Engineer: The target is pH 6 antigen from Yersinia pestis: STVINSKDVSGEVTVKQGNTFHVDFAPNTGEIFAGKQPGDVTMFTLTMGDTAPHGGWRLIPTGDSKGGYMISADGDYVGLYSYMMSWVGIDNNWYINDDSPKDIKDHLYVKAGTVLKPTTYKFTGRVEEYVF

The starting antibody Fv, with chains H: and L: each numbered sequentially, is: VH: QVELVQSGAEVKKPGESLKISCKGSGYTFTSYDLGWVRQAPGKGLEWMGIIHPGLSLIRYSPSFQGQVTISADKSISTAYLQWSSLKASDTAMYYCARVLKEPGGMAFDYWGQGTLVTVSS VL: DIALTQPASVSGSPGQSITISCTGTSSDKGRILSVSWYQQHPGKAPKLMIYEVSERPSGVSNRFSGSKSGNTASLTISGLQAEDEADYYCSSKDVKLNIVVFGGGTKLTVL

Co-folded model of the target and the binder:
């Protein structure tokens, strides 16, 4: 073969100390406009992980969020959905069985067609890590 | 195909015990809640309770707490509804139904064919 | 506890639209949050027609639609057909008590 072009490449990666139990629950930083949603729209992001041994995770809606809702300042309830977790009706929570040391990165979203008002929507809940 | 197949009709006398069954197929039995619903002759639907076989969780309607026992055998994908001492008022059709895995309500998306229980002297 | 009230019966002619109502108590704001509707023909198991107020399961005709206003949910059947003659039940979850409640049922007659 004949080399006709070349370019040197290099890079670095920083390896950090792993985290034990950690949870981050945050509102979506994108703009969300009132009206009928044209697609699925993330309302909140959830990151959770533990490098120590574990079996799974659950997100338990609390207070007015019981049943899997966010509630507007005007008292309207809007249902939330998860990409990564499964809903359990008997306990009113989402769960995922995952023993990996890698973080689980999830979104709580509203479905396409959901009508949102120009107001503040709130979710409260508790994340639990469990073993079998 | 999701399917819930219930045990056959029962004719019993007051005071007798009874255990009826509901076998699920075509889905992961341990991943879904499963409910029991009663319908007395000529009457409406009444929720009796719910079980999550994978998580071993059971909840009863207050009207049926202590009146029946709900259980499951995961190894054969089968749920049970059981009475220790039947009453004539237990005469009804009994349905098992799978709960949709979505937040909010407990919508029953697939139903068994029903088990008619007749309790008479 | 939530109690769900439905009319005992409704009727309509083939091709018409009819609406069946389901009204809950107002003891908690937003108590009727998730509503499902079931169709039951005589001698048969109930069939889920609508869940989450307005969602249709796969295989359910778009002639069936659901809505909610305040504490009243509605099932609307358009283009009424003879096979729509059945009993219809609404259901909701009492969020506070985490229990399931069914309405008393509505008999739909197709004239």

Analyst: Every structure and every effect on binding here is a computational prediction, not a measurement.

Engineer: The first design combines H:I50Y, H:I58W and L:V95D. H:I50 rests against the target's I90, H:I58 grazes it, and L:V95 meets the target's K66. Is this a better binder?

Analyst: No, it is predicted to be slightly poorer, so the start remains the base for further substitutions. L:D95 reaches G67 and N92 (unprefixed residues are the target's), but H:D33 loses I90, which may outweigh that.

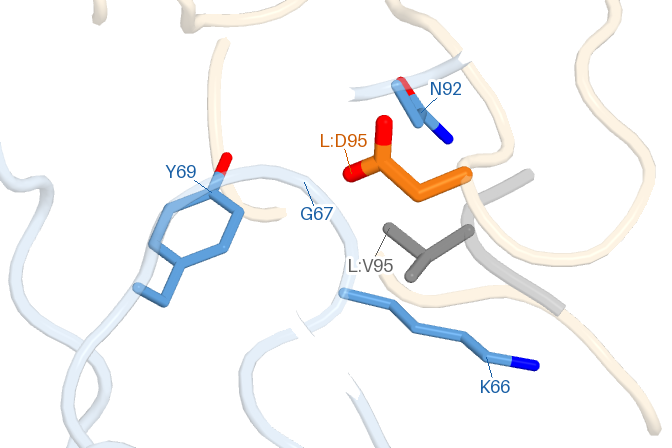
L:V95D near K66, G67 and N92, with the old side chain gray, the new one orange and target residues blue. In every panel, a dashed line is a polar contact in that particular model; only those that persist from model to model count as bonds in the text.

Engineer: H:E102 lies against Y81 and salt-bridges K111, while L:K29 skims Y77. How do H:E102K and L:K29S alter recognition?

Analyst: Predicted recognition is about unchanged, and neither is kept. The lysine retains Y81 without the bridge, and L:S29 loses contact. New light-chain contacts with Y77 and Y81 may compensate.

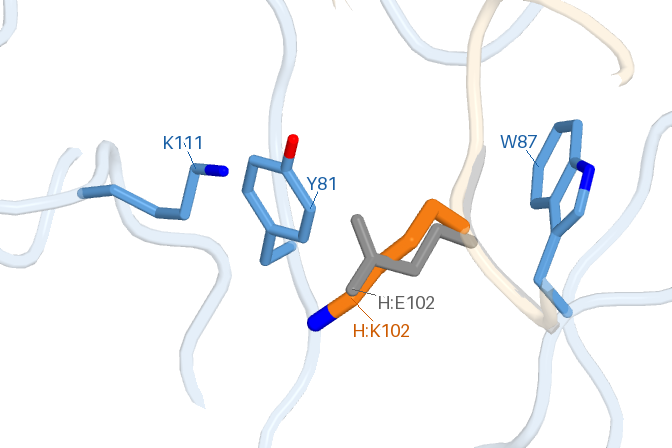
H:E102K beside Y81 and K111.

Engineer: H:G104 hydrogen-bonds to G67, backbone to backbone, H:M106 touches G89, and L:K93 bonds to G89 and N92. Do H:G104F, H:M106T and L:K93M make the binder less effective?

Analyst: Yes, it is predicted to be less effective, so they are dropped. No reliable pose emerges to explain why, though methionine cannot form lysine's side-chain hydrogen bonds.

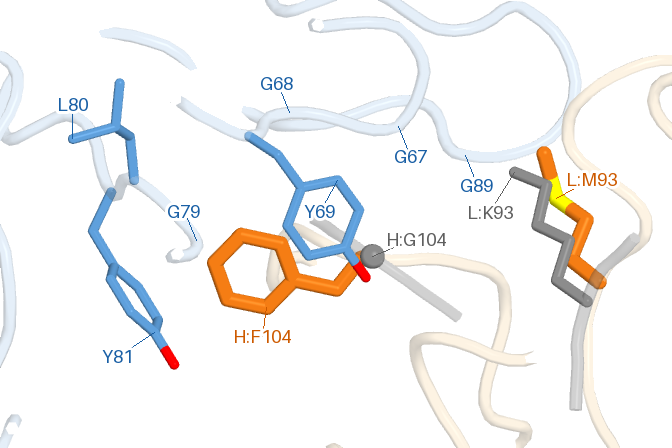
H:G104F and L:K93M with G67, Y69 and G89.

Engineer: In CDR-H3, H:P103 nestles among Y81, W87 and W94. Is binding stronger or weaker with H:P103F?

Analyst: Slightly weaker in the prediction, so proline stays. Phenylalanine keeps Y81 and bonds to W87 through its backbone, but packs against neither tryptophan. The compact proline ring probably fits better.

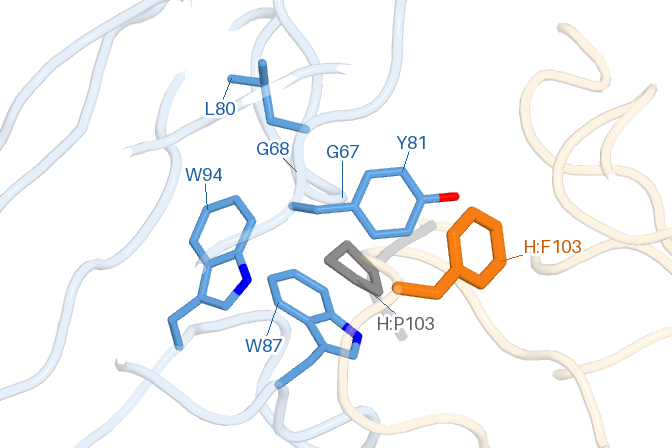
H:P103F among Y81, W87 and W94.

Engineer: H:K101 brushes S86 and W87, H:E102 meets Y81 and K111, and H:M106 touches G89. What is the effect of H:K101L, H:E102R and H:M106L?

Analyst: Negative, as computed, and the design is set aside. Its pose is too uncertain to single out a cause.

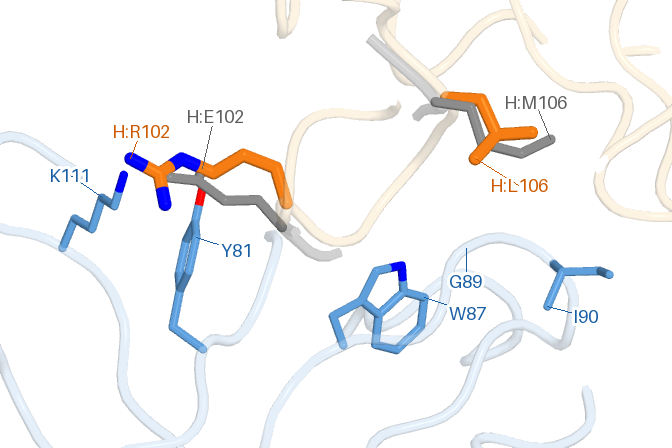
H:E102R and H:M106L with Y81, G89 and K111.

Engineer: H:P103Y replaces the proline in that aromatic cluster, and L:S34T changes a residue grazing Y69. Is this a better binder?

Analyst: No, it is predicted to be far poorer, and neither is kept. The binder cannot be placed reliably. Tyrosine may crowd the cluster, but the threonine could also contribute.

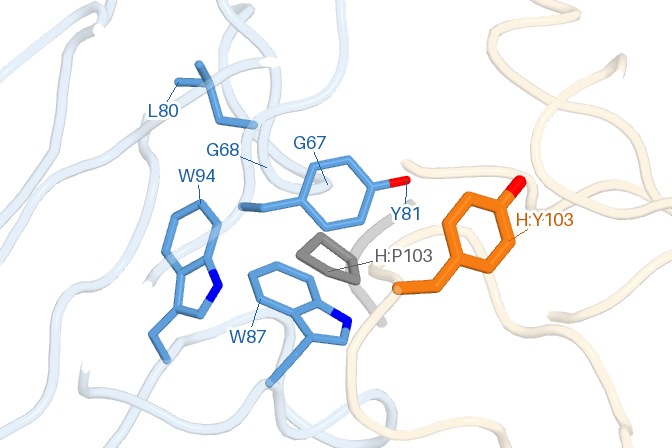
H:P103Y among Y81, W87 and W94.

Engineer: How does recognition change with H:E102R, at the Y81 and K111 contact, plus L:V95Q, at the K66 contact?

Analyst: Predicted recognition improves, making this the best design so far. L:Q95 keeps K66 and hydrogen-bonds to N92 and the G67 backbone. H:R102 keeps Y81 but sits near the like-charged K111, which now pairs with L:E52. The new polar contacts may outweigh that repulsion, though neither substitution is isolated.

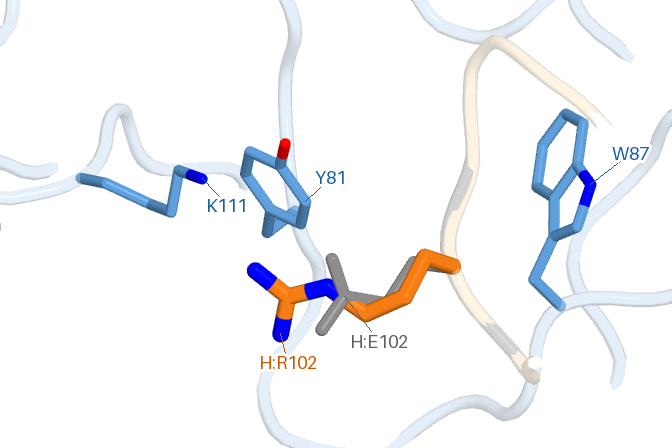
H:E102R beside Y81 and K111.

Engineer: From that base, H:R102 leans on Y81 and L:K93 bonds to G89 and N92. Do H:R102I and L:K93S make the binder less effective?

Analyst: Yes, according to the prediction, so both are dropped. Isoleucine retains Y81, but serine loses both bonds, probably because it is too short.

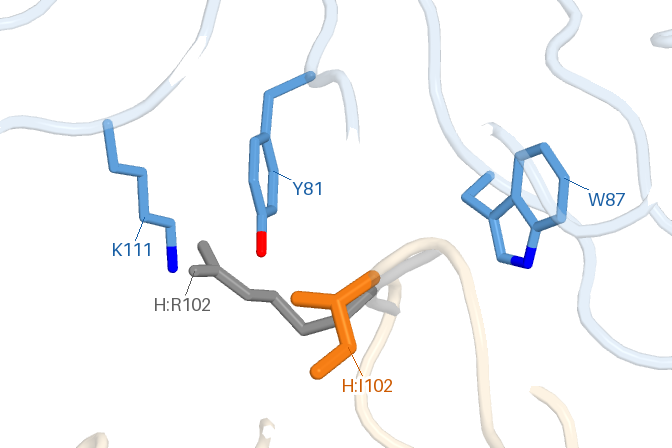
H:R102I beside Y81 and W87.

Engineer: H:P103 sits in the aromatic cluster, and L:E52 bonds to Y81 and K111. Stronger or weaker with H:P103V and L:E52N?

Analyst: Much weaker, as modelled, and neither is kept. Without a dependable pose, losing the proline's fit and the glutamate's charge is only a plausible explanation.

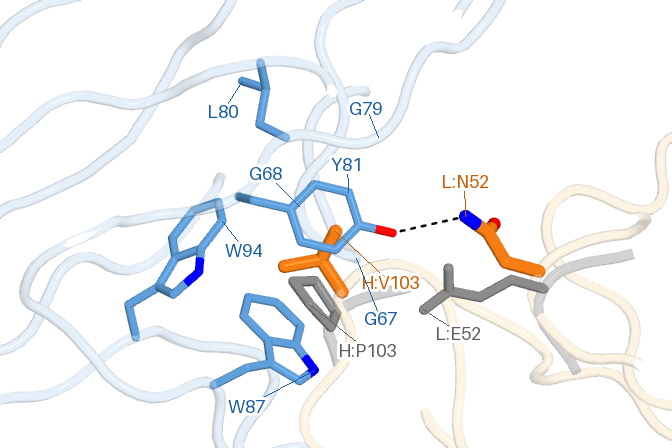
H:P103V and L:E52N with Y81, W87 and W94.

Engineer: H:K101 only brushes S86 and W87. What is the effect of H:K101P alone?

Analyst: Positive in the prediction, giving the best design so far. H:P101 forms a backbone-to-backbone hydrogen bond with W87, on a target strand. Proline may hold CDR-H3 in a shape suited to that pairing.

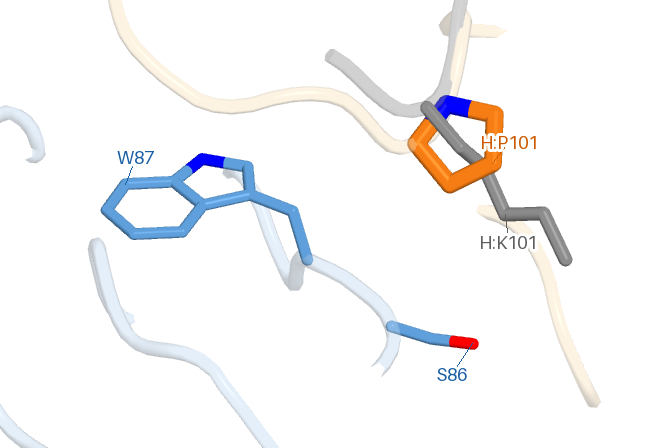
H:K101P beside S86 and W87.

Engineer: H:L57 touches I90, L:L33 meets Y69 and Y77, and L:E52 holds Y81 and K111. Do H:L57H, L:L33V and L:E52M give a better binder?

Analyst: No, a poorer one is predicted, and all are dropped. Histidine adds a bond to D91 and valine keeps both tyrosines, but the K111 salt bridges from L:E52 and L:E55 vanish, as does H:P101's bond. Those losses probably dominate.

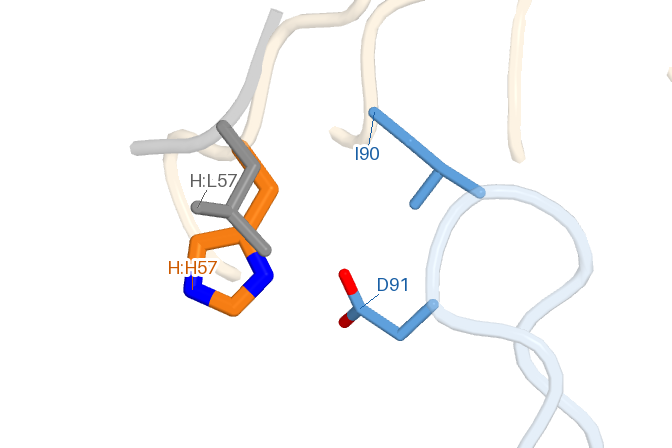
H:L57H beside I90 and D91.

Engineer: In CDR-L3, L:N98 hydrogen-bonds to the I90 backbone. How does L:N98I alter recognition?

Analyst: Computed recognition is essentially unchanged, so asparagine stays. Isoleucine trades the bond for packing against N92, suggesting that this bond is replaceable.

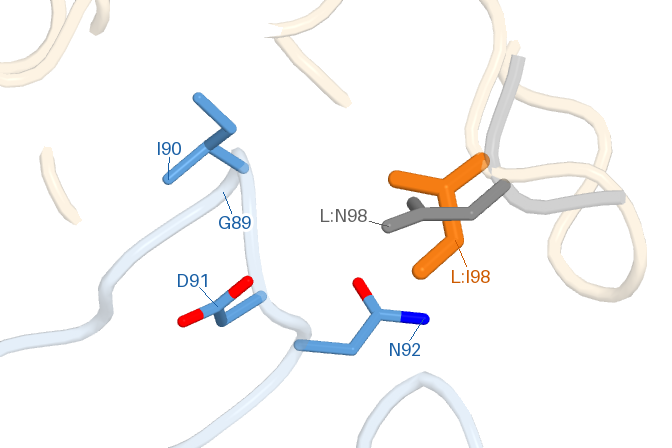
L:N98I beside I90 and N92.

Engineer: H:I51 hardly reaches I90, and L:R31 lies against Y77. Do H:I51Y and L:R31M make the binder less effective?

Analyst: Yes, it is expected to be less effective, and neither is kept. The tyrosine remains marginal and the methionine loses Y77. CDR-L3 also loses bonds to G89 and N92, so the disturbance may spread.

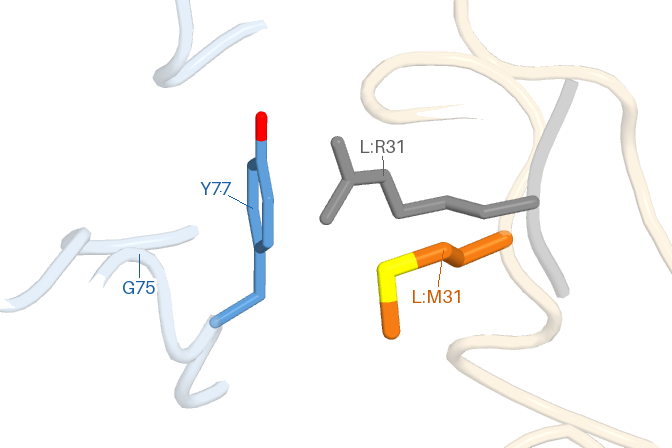
L:R31M near G75 and Y77.

Engineer: In CDR-H1, H:D33 touches G89 and I90 and hydrogen-bonds to their backbone. Stronger or weaker with H:D33E?

Analyst: Stronger, as predicted, and this becomes the best design so far. Glutamate keeps both bonds and packs against V88 and I90. Its extra methylene probably lets the same charged group reach the loop with a snugger fit.

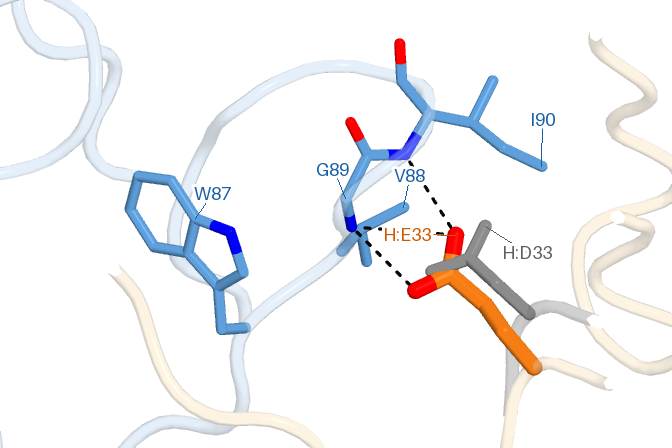
H:D33E with V88, G89 and I90.

Engineer: H:R102 rests on Y81. What does H:R102K do to binding?

Analyst: Neutral is the prediction, so arginine stays. Lysine leaves Y81 and merely grazes W87, but gains elsewhere, including a salt bridge from L:R31 to D64, may offset that.

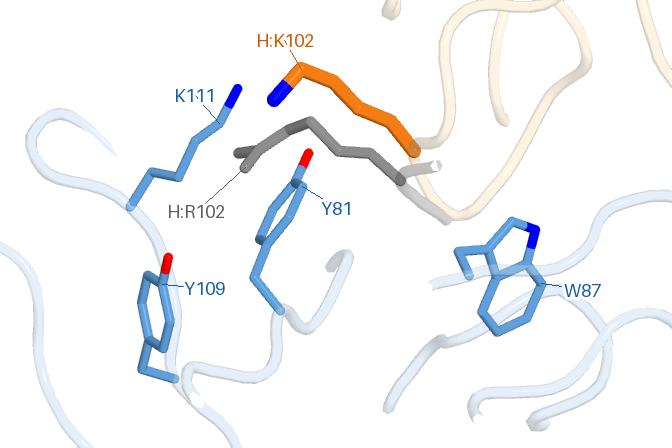
H:R102K near Y81 and W87.

Engineer: H:G104 bonds to the G67 backbone, while L:K96 has no lasting contact. Do H:G104P and L:K96S give a better binder?

Analyst: No, the pair is modelled as poorer and set aside. Proline lies against G67 and Y69 without glycine's bond, and L:S96 stays out of contact. Losing H:P103's contact with Y81 and L:E52's bridge to K111 may be the cost.

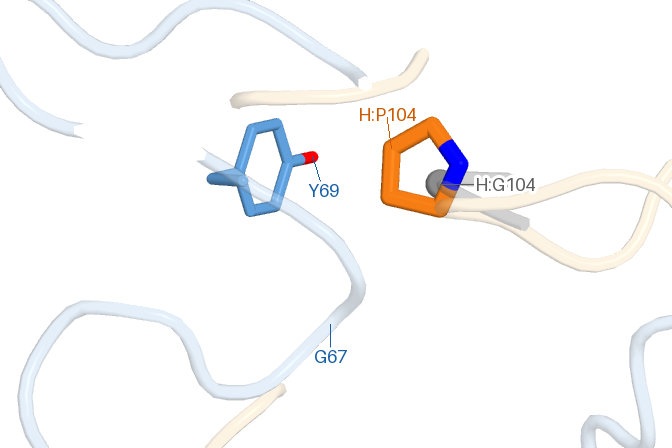
H:G104P beside G67 and Y69.

Engineer: H:P103 occupies the aromatic cluster, H:G104 bonds to G67, and L:N98 now bonds to G89 and I90. How do H:P103T, H:G104Q and L:N98H alter recognition?

Analyst: Predicted recognition worsens greatly, and none is kept. Glutamine finds G68, Y69, L80 and Y81, but threonine makes only a backbone bond to W87, and histidine swaps asparagine's bonds for contact with N92. The lost aromatic packing is a likely contributor.

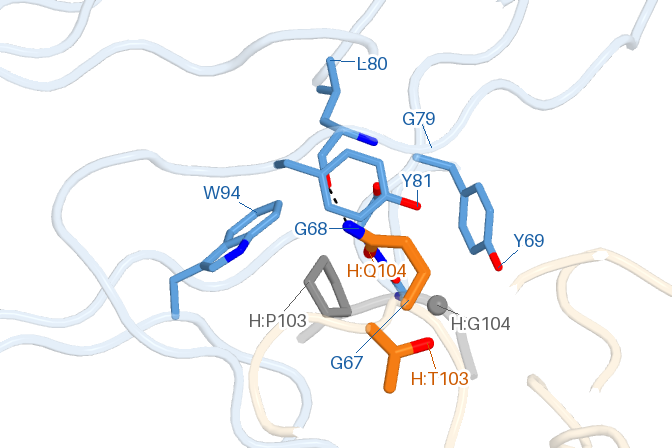
H:G104Q and H:P103T with Y69, L80, Y81 and W94.

Engineer: H:R59 touches I90, H:P103 the aromatic cluster, and L:E52 both Y81 and K111. Do H:R59V, H:P103I and L:E52R make the binder less effective?

Analyst: Yes, far less in the prediction, so all are dropped. Valine keeps I90, and isoleucine keeps the tryptophans but loses Y81. L:R52 bonds to Y81, yet both K111 bridges disappear, plausibly through the charge reversal.

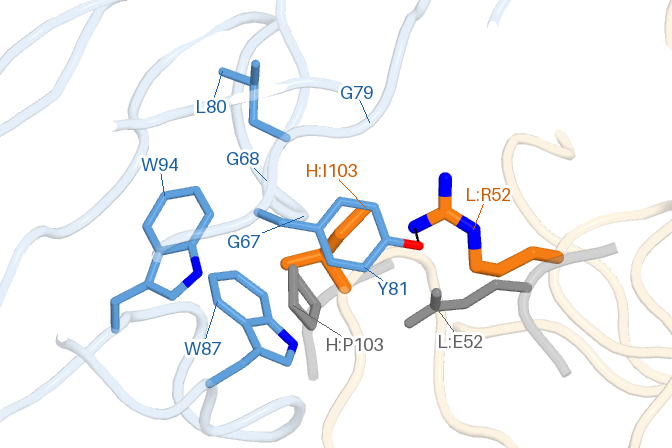
H:P103I and L:E52R with Y81, W87 and W94.

Engineer: H:T30 has no stable contact, H:G104 bonds to G67, and H:M106 touches G89. Stronger or weaker with H:T30I, H:G104P and H:M106S?

Analyst: Slightly stronger, as computed, and all three carry forward. The H:P104 backbone bonds to W87, while H:I30 and H:S106 make no lasting contact. The same proline fares worse alongside L:K96S, so context seems to matter; perhaps the smaller serine lets the loop settle differently.

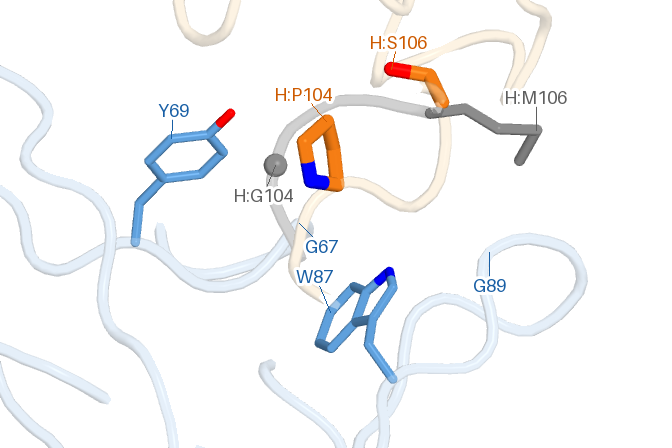
H:G104P and H:M106S with G67, W87 and G89.

Engineer: Which design is best overall?

Analyst: That one, which is predicted to bind far better than the start. It carries H:T30I, H:D33E, H:K101P, H:E102R, H:G104P, H:M106S and L:V95Q: VH: QVELVQSGAEVKKPGESLKISCKGSGYTFISYELGWVRQAPGKGLEWMGIIHPGLSLIRYSPSFQGQVTISADKSISTAYLQWSSLKASDTAMYYCARVLPRPPGSAFDYWGQGTLVTVSS VL: DIALTQPASVSGSPGQSITISCTGTSSDKGRILSVSWYQQHPGKAPKLMIYEVSERPSGVSNRFSGSKSGNTASLTISGLQAEDEADYYCSSKDQKLNIVVFGGGTKLTVL

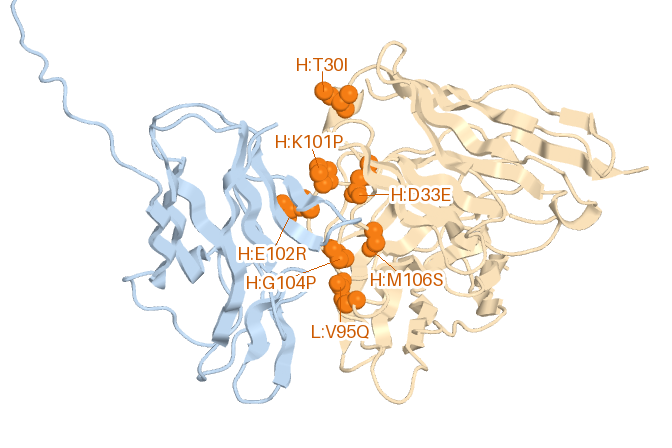
The final complex, with the target pale blue, the binder pale orange and side chains that differ from the start as orange spheres.

Engineer: What does this target want from a binder?

Analyst: The predictions favor a compact proline, H:P103, against Y81, W87 and W94, with backbone bonding to W87 from H:P101 and, in the right context, H:P104. Along V88 to N92, they favor long polar side chains, H:E33 and L:K93, that reach the target's backbone, while CDR-H2 covers V88 and I90. They also favor the acidic L:E52 and L:E55 beside K111, with L:R31 against Y77 and L:L33 against both Y69 and Y77.

H:K101P and H:D33E each help alone, whereas H:R102 and L:Q95 help as a pair. Lysine is tolerated in place of H:R102, as is isoleucine for L:N98. The predictions argue against replacing H:P103, removing the negative charge of L:E52 or giving up the hydrogen bonds of L:K93, although most of that evidence comes from combined substitutions.